# Editing a minibinder against a YhcG N-terminal domain-containing protein

The target is the YhcG N-terminal domain-containing protein from Variovorax sp. PBS-H4.

Target sequence: MATRKSPVSRKSQKPIGAQALVDDIRSLIADARLHVATTANATLTLLYWRVGQRIRTEVLGGDRAEYGEQIVVTLSRQLSAEHGSGFSDKNLRRMIQFAEVFPDEKIFAHRLCFSYEP

Starting binder: SEEEEEEELEAFAAEVLPFIMQFRSADDEEQDEVFKEALKFMKEYVEENEGSSLGTYIVIIRMQAMLGFFFGAEEEEEEEQ

The predicted pose of the binder on its target:
């Protein structure tokens, strides 16, 4: 029966390198988890930017705040029902501001080539 | 270098903390203004660090972390539960 009390619960025949091996594997695991987390965050940030950019295009120029507000309310209602609270009206407005400040997709160029670390 | 990255990260965090504190205490209108100023800070930060792929990568991670706070970090806490 396997024991679950510790990840290193069995006896090792070569103890001199065993802790160094465990530490090396821990580093590999940490690096991989960092890469996964970083990739997920980068994907979500790009998504949010693209959503904001698309809404900006729809309202064309920004002088029609009431139209922009109605678009945000409509999108929030529909998208939150499908994808959850990440698309609240507050977050949609922040996505618009994000795309306003960064109007060029170039800030994601290295992220889209994310494997540059590779 | 890793030492330079660590020191620069600490400086970045110190500059971001006031935005977080202001955002938490703000009403809806003030939150919008704080977010706008945080984006302006991030734009200046990106511009100061452009031209290096390592710097660009670090800037993107920091932008994501700050944006995650403002977007409510919903993908980390609510989605996991």
């Amino acid at each position: 029966m396997a024991t679950r009390k510790s990840p290193v619960s069995r006896k090792s025949q070569k103890p001199i390198g065993a802790q160094a091996l465990v530490d090396d594997i821990r580093s590999l695991i940490a690096d991989a988890r960092l890469h996964v987390a970083t990739t997920a965050n980068a994907t979500l940030t790009l998504l949010y930017w693209r959503v904001g950019q698309r809404i900006r295009t729809e309202v064309l120029g920004g002088d029609r705040a009431e139209y922009g507000e109605q678009i945000v309310v409509t999108l929030s209602r529909q998208l939150s029902a499908e994808h959850g609270s990440g698309f609240s009206d507050k977050n949609l407005r922040r996505m618009i501001q994000f795309a306003e400040v960064f109007p060029d997709e170039k800030i994601f160029a290295h992220r889209l080539c994310f494997s540059y670390e590779p | 270098s890793e030492e330079e990255e660590e020191e620069e990260l600490e400086a970045f965090a110190a500059e971001v903390l006031p935005f977080i504190m202001q955002f938490r205490s703000a009403d809806d209108e003030e939150q919008d203004e704080v977010f706008k100023e945080a984006l302006k800070f991030m734009k200046e930060y990106v511009e100061e660090n452009e031209g290096s792929s390592l710097g660009t990568y670090i800037v993107i991670i920091r932008m994501q972390a700050m944006l995650g706070f403002f977007f409510g970090a919903e993908e980390e806490e609510e989605e996991e539960q």

Every structure and binding effect described here is computed, not measured.

## p.Val46Ala + p.Tyr57Phe

Q: Val46, in the binder's second helix, grazes target Phe102 and Ile107, while Tyr57, in its third, grazes target Thr38. What happens when both are trimmed?

A: The variant ranks worse, so the starting design remains the running best. Neither new residue keeps a steady contact. These light touches may matter, though the two edits cannot be separated.

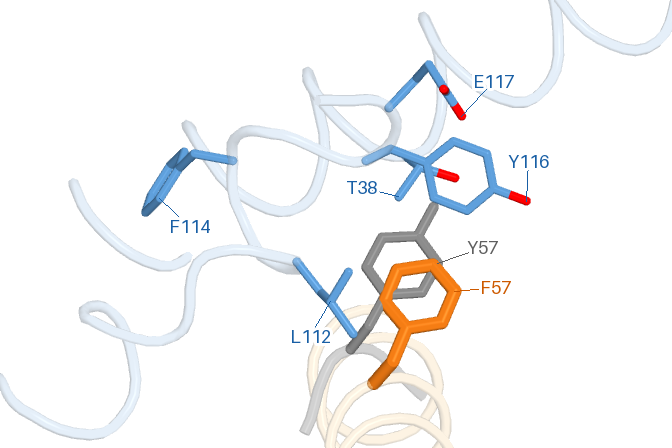
p.Tyr57Phe near target Thr38, Leu112 and Phe114, with the old side chain gray, the new one orange and target residues blue. In every panel, a dashed line is a polar contact in that particular model; the text goes by what most predictions agree on, which may be fewer bonds.

## p.Gln64Ala + p.Gly68Arg

Q: In the binder's third helix, Gln64 rests against target Asn41, Ala42 and Thr45, and Gly68 has no steady partner. What if the first shrinks and the second grows?

A: The variant is predicted to bind more tightly and becomes the running best. Ala64 keeps the same neighbors, and Arg68 hydrogen-bonds to target Asn41. The binder shifts, bringing its Ile60 against target Ile107 and its Met63 against target Phe108, while its Asp32 loses a salt bridge to target Arg93. Alanine may let the helix settle while arginine adds reach, but neither edit is tested alone.

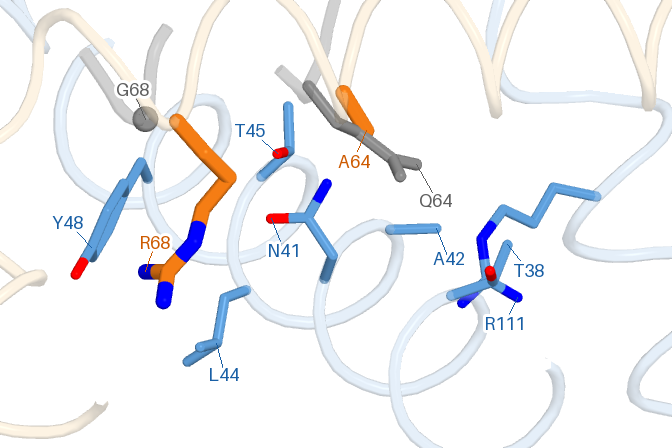
p.Gln64Ala + p.Gly68Arg beside target Asn41, Ala42 and Thr45.

## p.Asp32Lys + p.Phe71Thr

Q: Binder Asp32, in the second helix, now forms a salt bridge with target Arg94. Phe71, in the third, nestles among target Tyr48, Asn91, Arg94 and Met95. How do lysine and threonine compare?

A: They bring a large predicted loss and are dropped. Lys32 has no steady contact, Thr71 reaches only target Arg94, and the binder shifts. Placing a positive charge near arginine and vacating the ring's pocket could both contribute.

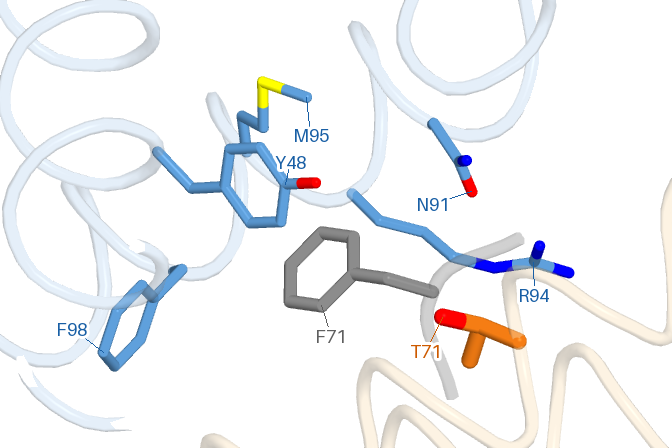
p.Phe71Thr among target Tyr48, Asn91, Arg94 and Met95.

## p.Leu39Glu

Q: Leu39, in the binder's second helix, lies against target Gln97, Phe98 and Val101. What does glutamate do here?

A: It is predicted to impair binding severely and is not kept. The model cannot place the binder reliably, so new contacts are unknown. Burying a charge against phenylalanine and valine probably strips it of water without offering a compensating partner.

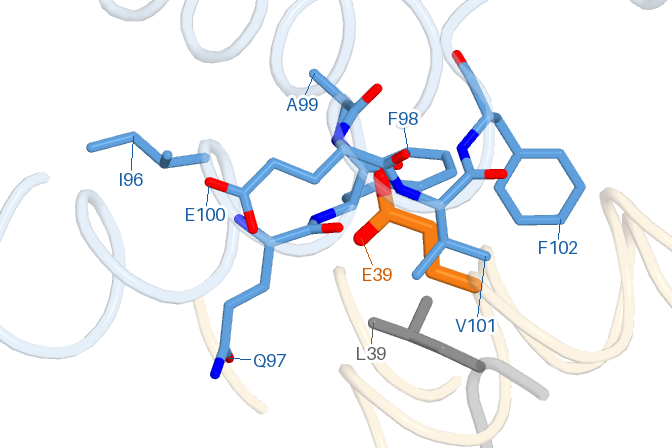
p.Leu39Glu laid onto the earlier design's pose, near target Gln97, Phe98 and Val101.

## p.Phe23Met + p.Arg68Val + p.Glu75Met + p.Glu76Pro

Q: Phe23, in the binder's first helix, leans on target Arg94. In the third, Arg68 hydrogen-bonds to target Asn41, Glu75 does so to target Ser85, and Glu76 has no steady partner. How does this more nonpolar set fare?

A: It ranks worse, and the running best stands. Met23 only brushes target Arg94, the other new residues make no steady contact, and the binder moves. The lost hydrogen bonds may be responsible, as may proline's tendency to disrupt helices.

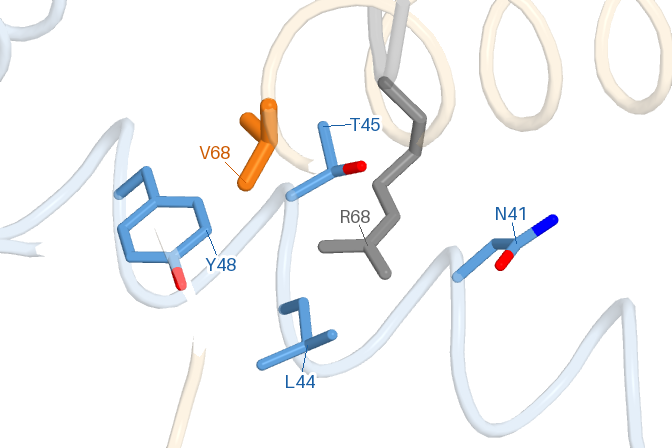
p.Arg68Val beside target Asn41, Leu44, Thr45 and Tyr48.

## p.Val46Tyr

Q: Binder Val46 now sits against target Phe102 and Ile107. What comes of a larger, aromatic side chain?

A: Predicted binding is about the same, and valine stays. Tyr46 skims target Lys106 and Ile107, while binder Met63 loses target Phe108. The position seems to tolerate bulk without profiting from it.

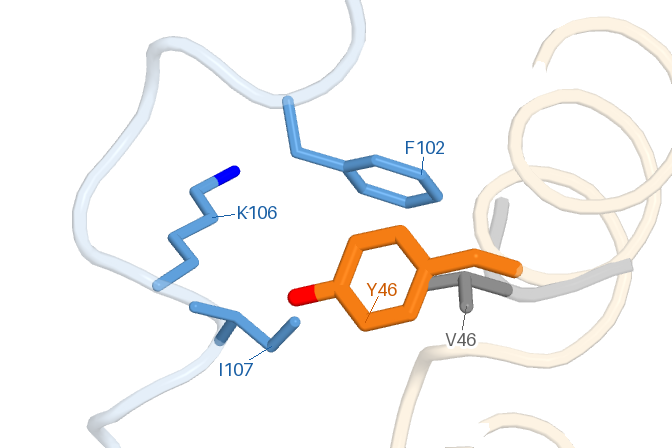
p.Val46Tyr near target Phe102, Lys106 and Ile107.

## p.Phe35Leu + p.Met42Val + p.Phe71His + p.Glu76Gln

Q: In the binder's second helix, Phe35 covers target Arg94 and Gln97, and Met42 grazes target Phe102. Phe71 fills its pocket by target Tyr48, and Glu76 has no steady partner. What follows from changing all four?

A: The variant is far less likely to bind, by the model, and is discarded. No dependable placement emerges. Replacing both phenylalanines, one with a smaller side chain and one with a more polar ring, is a plausible cause.

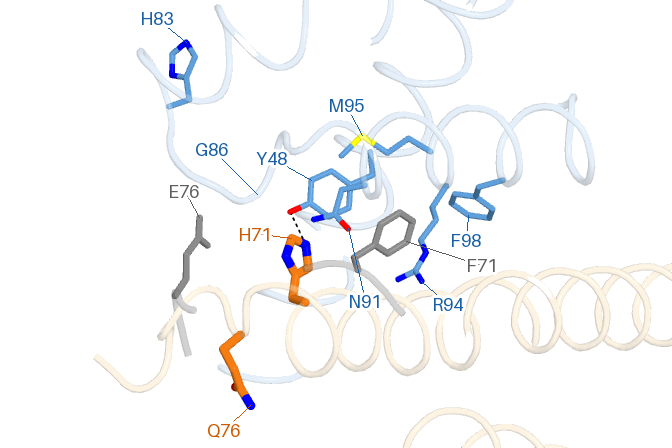
p.Phe71His + p.Glu76Gln, with target Tyr48, His83, Asn91 and Met95.

## p.Lys36Thr + p.Gly55Leu + p.Ile58Asn + p.Gly72Lys

Q: Lys36, in the binder's second helix, brushes target Gln97. Gly55 in the loop and Ile58 in the third helix have no steady partners, while Gly72's backbone hydrogen-bonds to target Asn91. Where do these edits lead?

A: They give a predicted gain and a new running best. Thr36 hydrogen-bonds to target Gln97 and Leu55 meets target Arg111; Asn58 and Lys72 make no steady contact. Binder Ile60 trades target Ile107 for Arg111, and binder Ala64 adds target Leu112 and a backbone hydrogen bond to target Thr45. The added contacts may outweigh those lost, including binder Gln31's bond to target Arg94, but no single edit can take the credit.

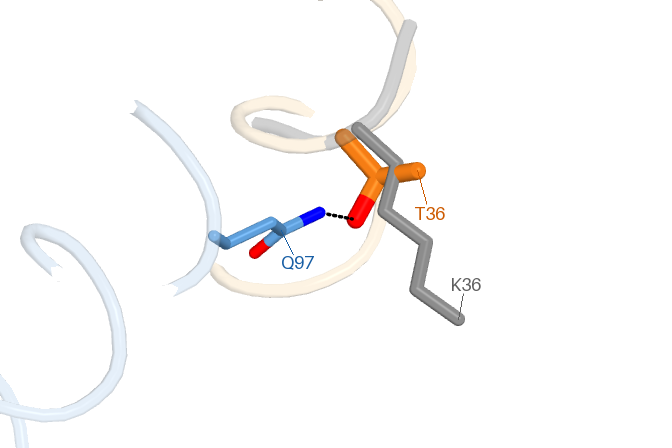
p.Lys36Thr beside target Gln97.

## p.Phe71Tyr

Q: Binder Phe71 sits among target Tyr48, Asn91, Arg94 and Met95, its backbone hydrogen-bonded to Asn91. What difference does a hydroxyl make?

A: The variant ranks far worse, so phenylalanine stays. Tyr71 keeps target Tyr48 but leaves the other partners, hydrogen-bonding instead to the backbone of target Gly86. The binder shifts, and its Met42 and Val46 lose target Phe102 and Ile107, respectively. The pocket apparently cannot hold the longer, polar tip in the original arrangement.

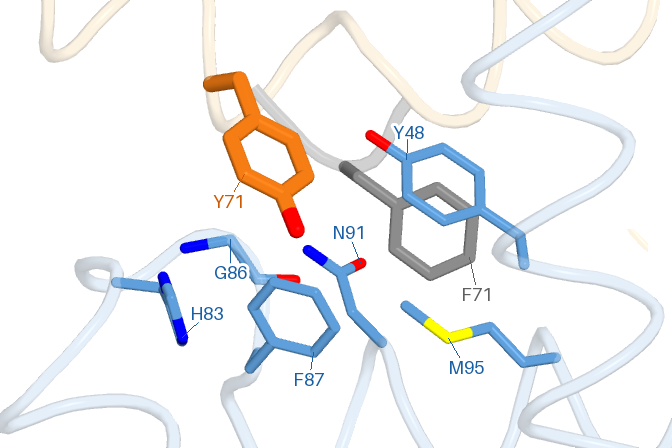
p.Phe71Tyr near target Tyr48, Gly86 and Asn91, with the old binder laid onto the new pose.

## p.Gln31Arg

Q: Gln31, in the binder's second helix, now only skims target Lys90 and Arg94. How does arginine fare there?

A: It is predicted to improve binding and joins the running best. Arg31 merely grazes target Arg94, while binder Tyr57 and Leu67 lose target Arg111 and Phe108, respectively. The contacts do not explain this result.

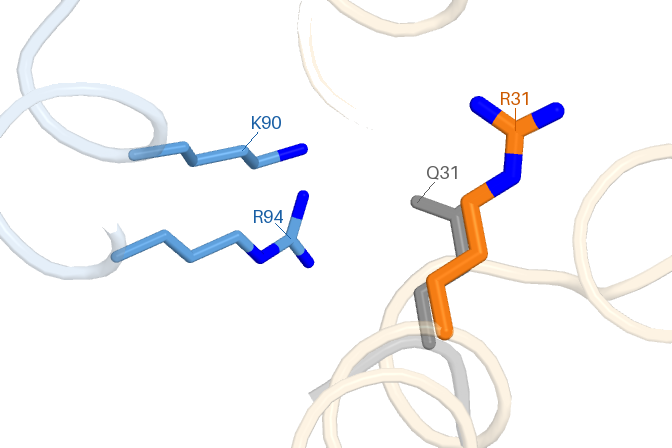
p.Gln31Arg near target Lys90 and Arg94.

## p.Phe35Lys + p.Lys43Gln

Q: Binder Phe35 lies over target Arg94 and Gln97, and Lys43, further along the second helix, lies along target Val101 and Phe102. What if they become lysine and glutamine?

A: The variant is predicted to bind much more weakly and is set aside. Its position on the target is uncertain. Lys35 would replace a flat packing surface with a positive charge beside target Arg94, although Gln43 may also contribute.

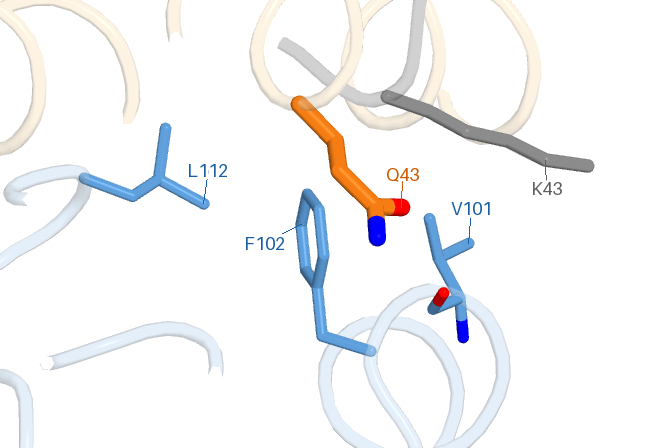
p.Lys43Gln near target Val101, Phe102 and Leu112.

## p.Arg31Tyr + p.Leu55Tyr + p.Arg68Gln + p.Glu74Gly

Q: Binder Arg31 grazes target Arg94, Leu55 meets target Arg111, and Arg68 stretches along target Asn41, Leu44 and Tyr48. Glu74, in the third helix, touches target Asn91 and forms a salt bridge with target Arg94. What is the combined effect?

A: A large predicted loss leaves the running best unchanged. Tyr31 still grazes target Arg94, but Tyr55 has no steady partner. Gln68 gains a hydrogen bond to target Thr45 yet loses Tyr48, and Gly74 cannot form the salt bridge. Lost packing and charge pairing probably outweigh the new bonds, and glycine may loosen the helix.

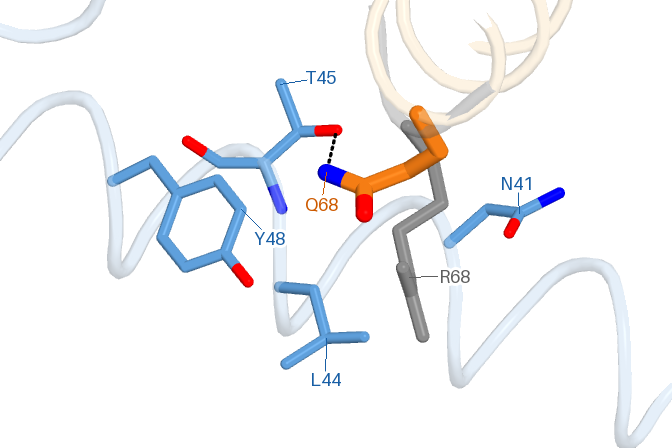
p.Arg68Gln beside target Asn41, Leu44, Thr45 and Tyr48.

## p.Leu55Val + p.Ala65Gly + p.Glu75Lys + p.Glu79Leu

Q: Binder Leu55 rests on target Arg111. In the third helix, Ala65 brushes target Asn41, Glu75 lies against target Ser85 and Gly86 with a backbone hydrogen bond to Ser85, and Glu79 also bonds to that serine. How does this set compare?

A: It ranks far worse and is not carried forward. Val55 and Leu79 lack steady contacts, Gly65 still brushes target Asn41, and Lys75 touches target Ser85 without the hydrogen bond. Losing the hold on both Arg111 and the serine's loop may explain the result.

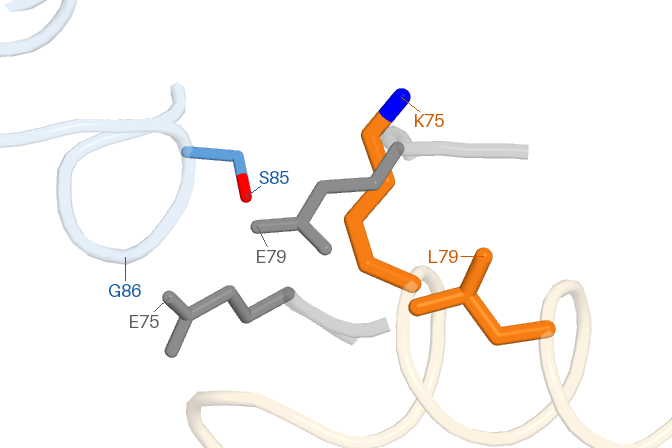
p.Glu75Lys + p.Glu79Leu beside target Ser85 and Gly86.

## p.Arg31Tyr + p.Lys43Gly + p.Phe71Ile + p.Glu78Asp

Q: Binder Arg31 skims target Arg94, Lys43 lies along target Val101 and Phe102, and Phe71 occupies its pocket. Glu78, late in the third helix, hydrogen-bonds to target Ser88. What happens when all are replaced?

A: The model finds binding far less likely, and the edits are dropped. It settles on no trustworthy arrangement. Removing the side chain at 43 and the ring at 71 could weaken both helices' hold together.

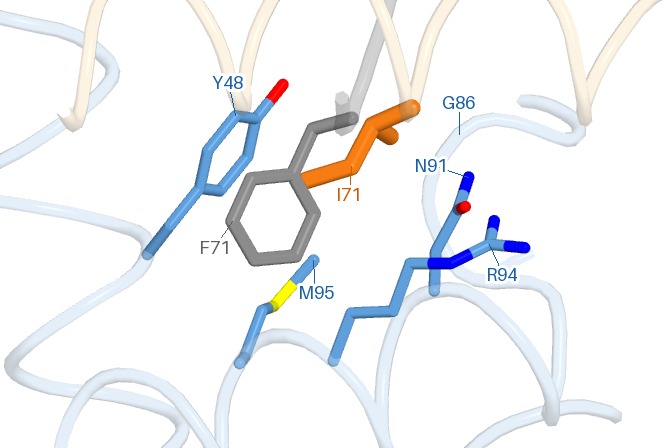
p.Phe71Ile among target Tyr48, Asn91, Arg94 and Met95.

## p.Met42Phe + p.Val46Tyr + p.Ala64Gly + p.Phe71Asn

Q: Binder Met42 contacts target Phe102 and Phe108, Val46 contacts target Phe102 and Ile107, Ala64 sits against target Thr45 and Leu112, and Phe71 is in its pocket. What if the first pair grows and the second shrinks?

A: The edits are predicted to impair binding greatly, and none is kept. Tyr46 retains its neighbors, but Phe42 and Gly64 make only glancing contact. Asn71 hydrogen-bonds to target Ser88 while leaving Tyr48, Arg94 and Met95. A new polar bond seems insufficient to repay so much lost packing.

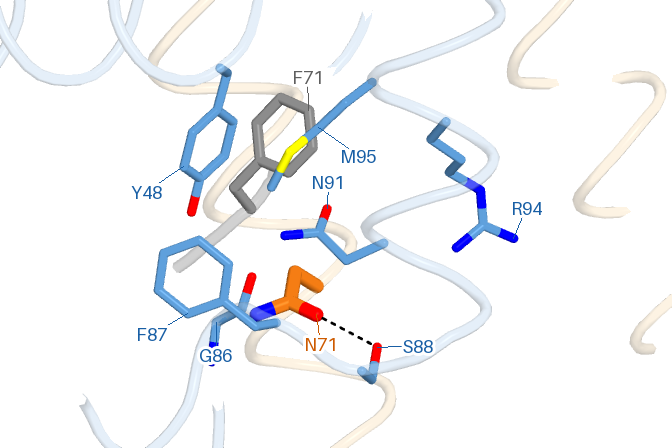
p.Phe71Asn near target Tyr48, Ser88, Asn91 and Met95.

## p.Leu39Gln + p.Leu67Ala + p.Phe71Tyr + p.Glu79Asp

Q: Binder Leu39 touches target Gln97, Phe98 and Val101, while Leu67, in the third helix, touches target Thr45 and Phe98. Phe71 sits by target Met95, and Glu79 bonds to target Ser85. How do these replacements fare?

A: The variant ranks far worse and is discarded. Its placement is too uncertain to read contacts. Tyr71 alone already brought a large predicted loss, and changing both leucines probably uncovers target Phe98 too.

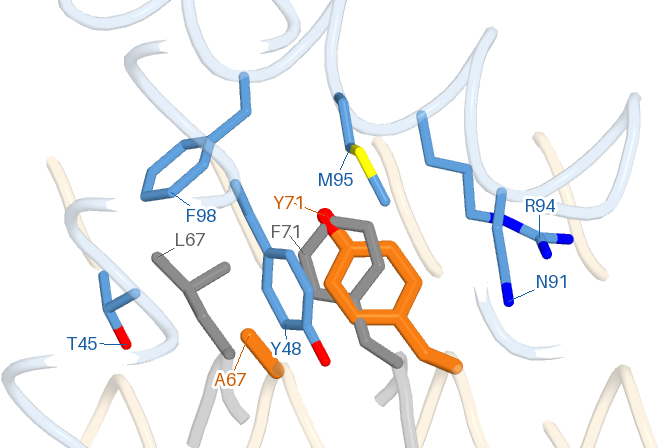
p.Leu67Ala + p.Phe71Tyr near target Thr45, Tyr48, Met95 and Phe98.

## p.Thr36Ser + p.Ala64Met + p.Phe71Ile + p.Glu79Ala

Q: Binder Thr36 hydrogen-bonds to target Gln97, Ala64 meets target Thr45 and Leu112, Phe71 lies between target Tyr48 and Arg94, and Glu79 bonds to target Ser85. What does this combination do?

A: The variant is predicted to bind more weakly, so the running best stands. Ser36 keeps its bond, and Met64 reaches target Ala42, Leu46 and Phe108 while losing Leu112. Ile71 keeps target Tyr48, Asn91 and Met95 but loses Arg94 and the backbone bond, and Ala79 has no steady partner. Isoleucine may be a partial substitute for the ring, though the other edits cloud that comparison.

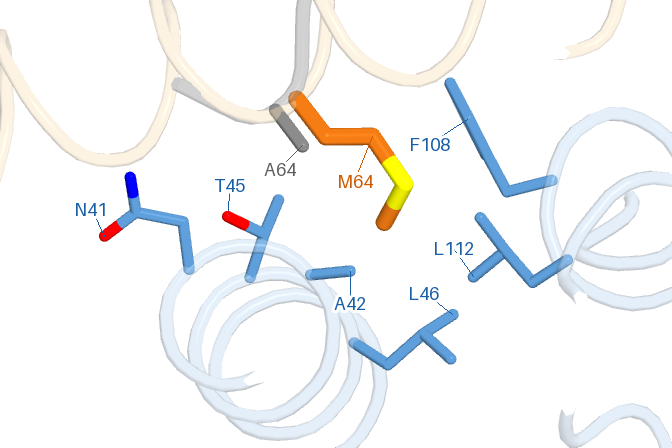
p.Ala64Met among target Ala42, Thr45, Leu46 and Phe108.

## p.Phe35Gln + p.Ile61Ser

Q: Binder Phe35 covers target Arg94 and Gln97, and Ile61, in the third helix, leans on target Thr38. What comes of making both polar?

A: The result is a large predicted loss, and neither edit is kept. Gln35 still touches target Arg94 and hydrogen-bonds to its backbone and to target Gln97. Ser61 only grazes target Thr38 and Leu112, and binder Leu55 loses target Arg111. The new bonds apparently cannot replace the nonpolar surface removed.

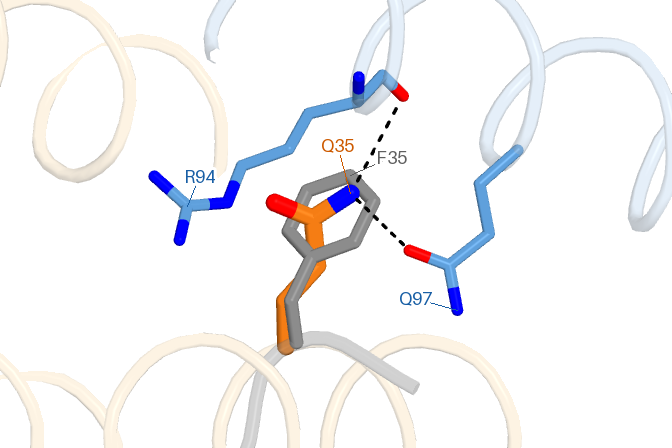
p.Phe35Gln beside target Arg94 and Gln97.

## The resulting design

The overall best carries p.Gln31Arg + p.Lys36Thr + p.Gly55Leu + p.Ile58Asn + p.Gln64Ala + p.Gly68Arg + p.Gly72Lys. It ranks far better than the start, and the model is confident of its interface.

Final binder: SEEEEEEELEAFAAEVLPFIMQFRSADDEERDEVFTEALKFMKEYVEENEGSSLLTYNVIIRMAAMLRFFFKAEEEEEEEQ

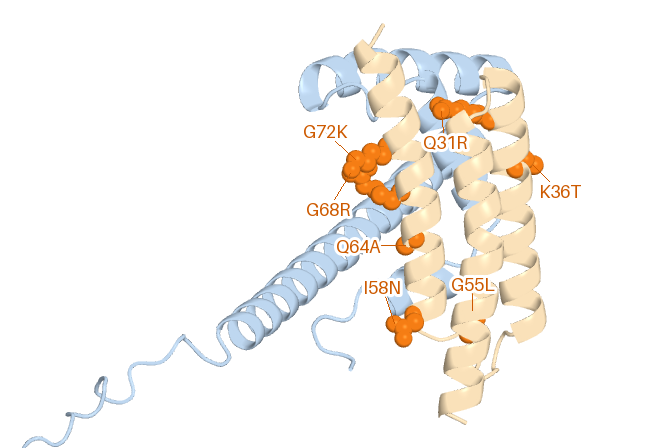
The whole final complex, with the target pale blue, the binder pale orange and side chains that differ from the start as orange spheres.

## What this target wants from a binder

The predictions favor a nonpolar core supplied by the binder's second and third helices. The clearest evidence, from single edits, supports leucine at 39 against target Phe98 and Val101, and phenylalanine at 71 among target Tyr48, Asn91, Arg94 and Met95. Combined edits also point to phenylalanine at 35 over target Arg94 and Gln97. Binder Met42, Ile60, Met63 and Leu67 extend the core across target Phe98, Phe102, Phe108 and Leu112, while position 46 accepts valine or tyrosine.

Around this core, the favored design pairs a small Ala64 at target Thr45 with a long Arg68 along target Asn41, Leu44 and Tyr48, and sets Leu55 against target Arg111. Binder Asp28, Asp32 and Glu74 offer negative charge to target Lys90 and Arg94, Thr36 bonds to target Gln97, and Glu75, Glu78 and Glu79 hold the loop bearing target Ser85 and Ser88. None of these is tested alone, whereas Arg31 is favored alone but for no evident reason.

The predictions argue against a charge at binder position 39, a hydroxyl on the ring at 71 and, less directly, removing the acidic partners of target Arg94 or trading the core's nonpolar packing for new hydrogen bonds.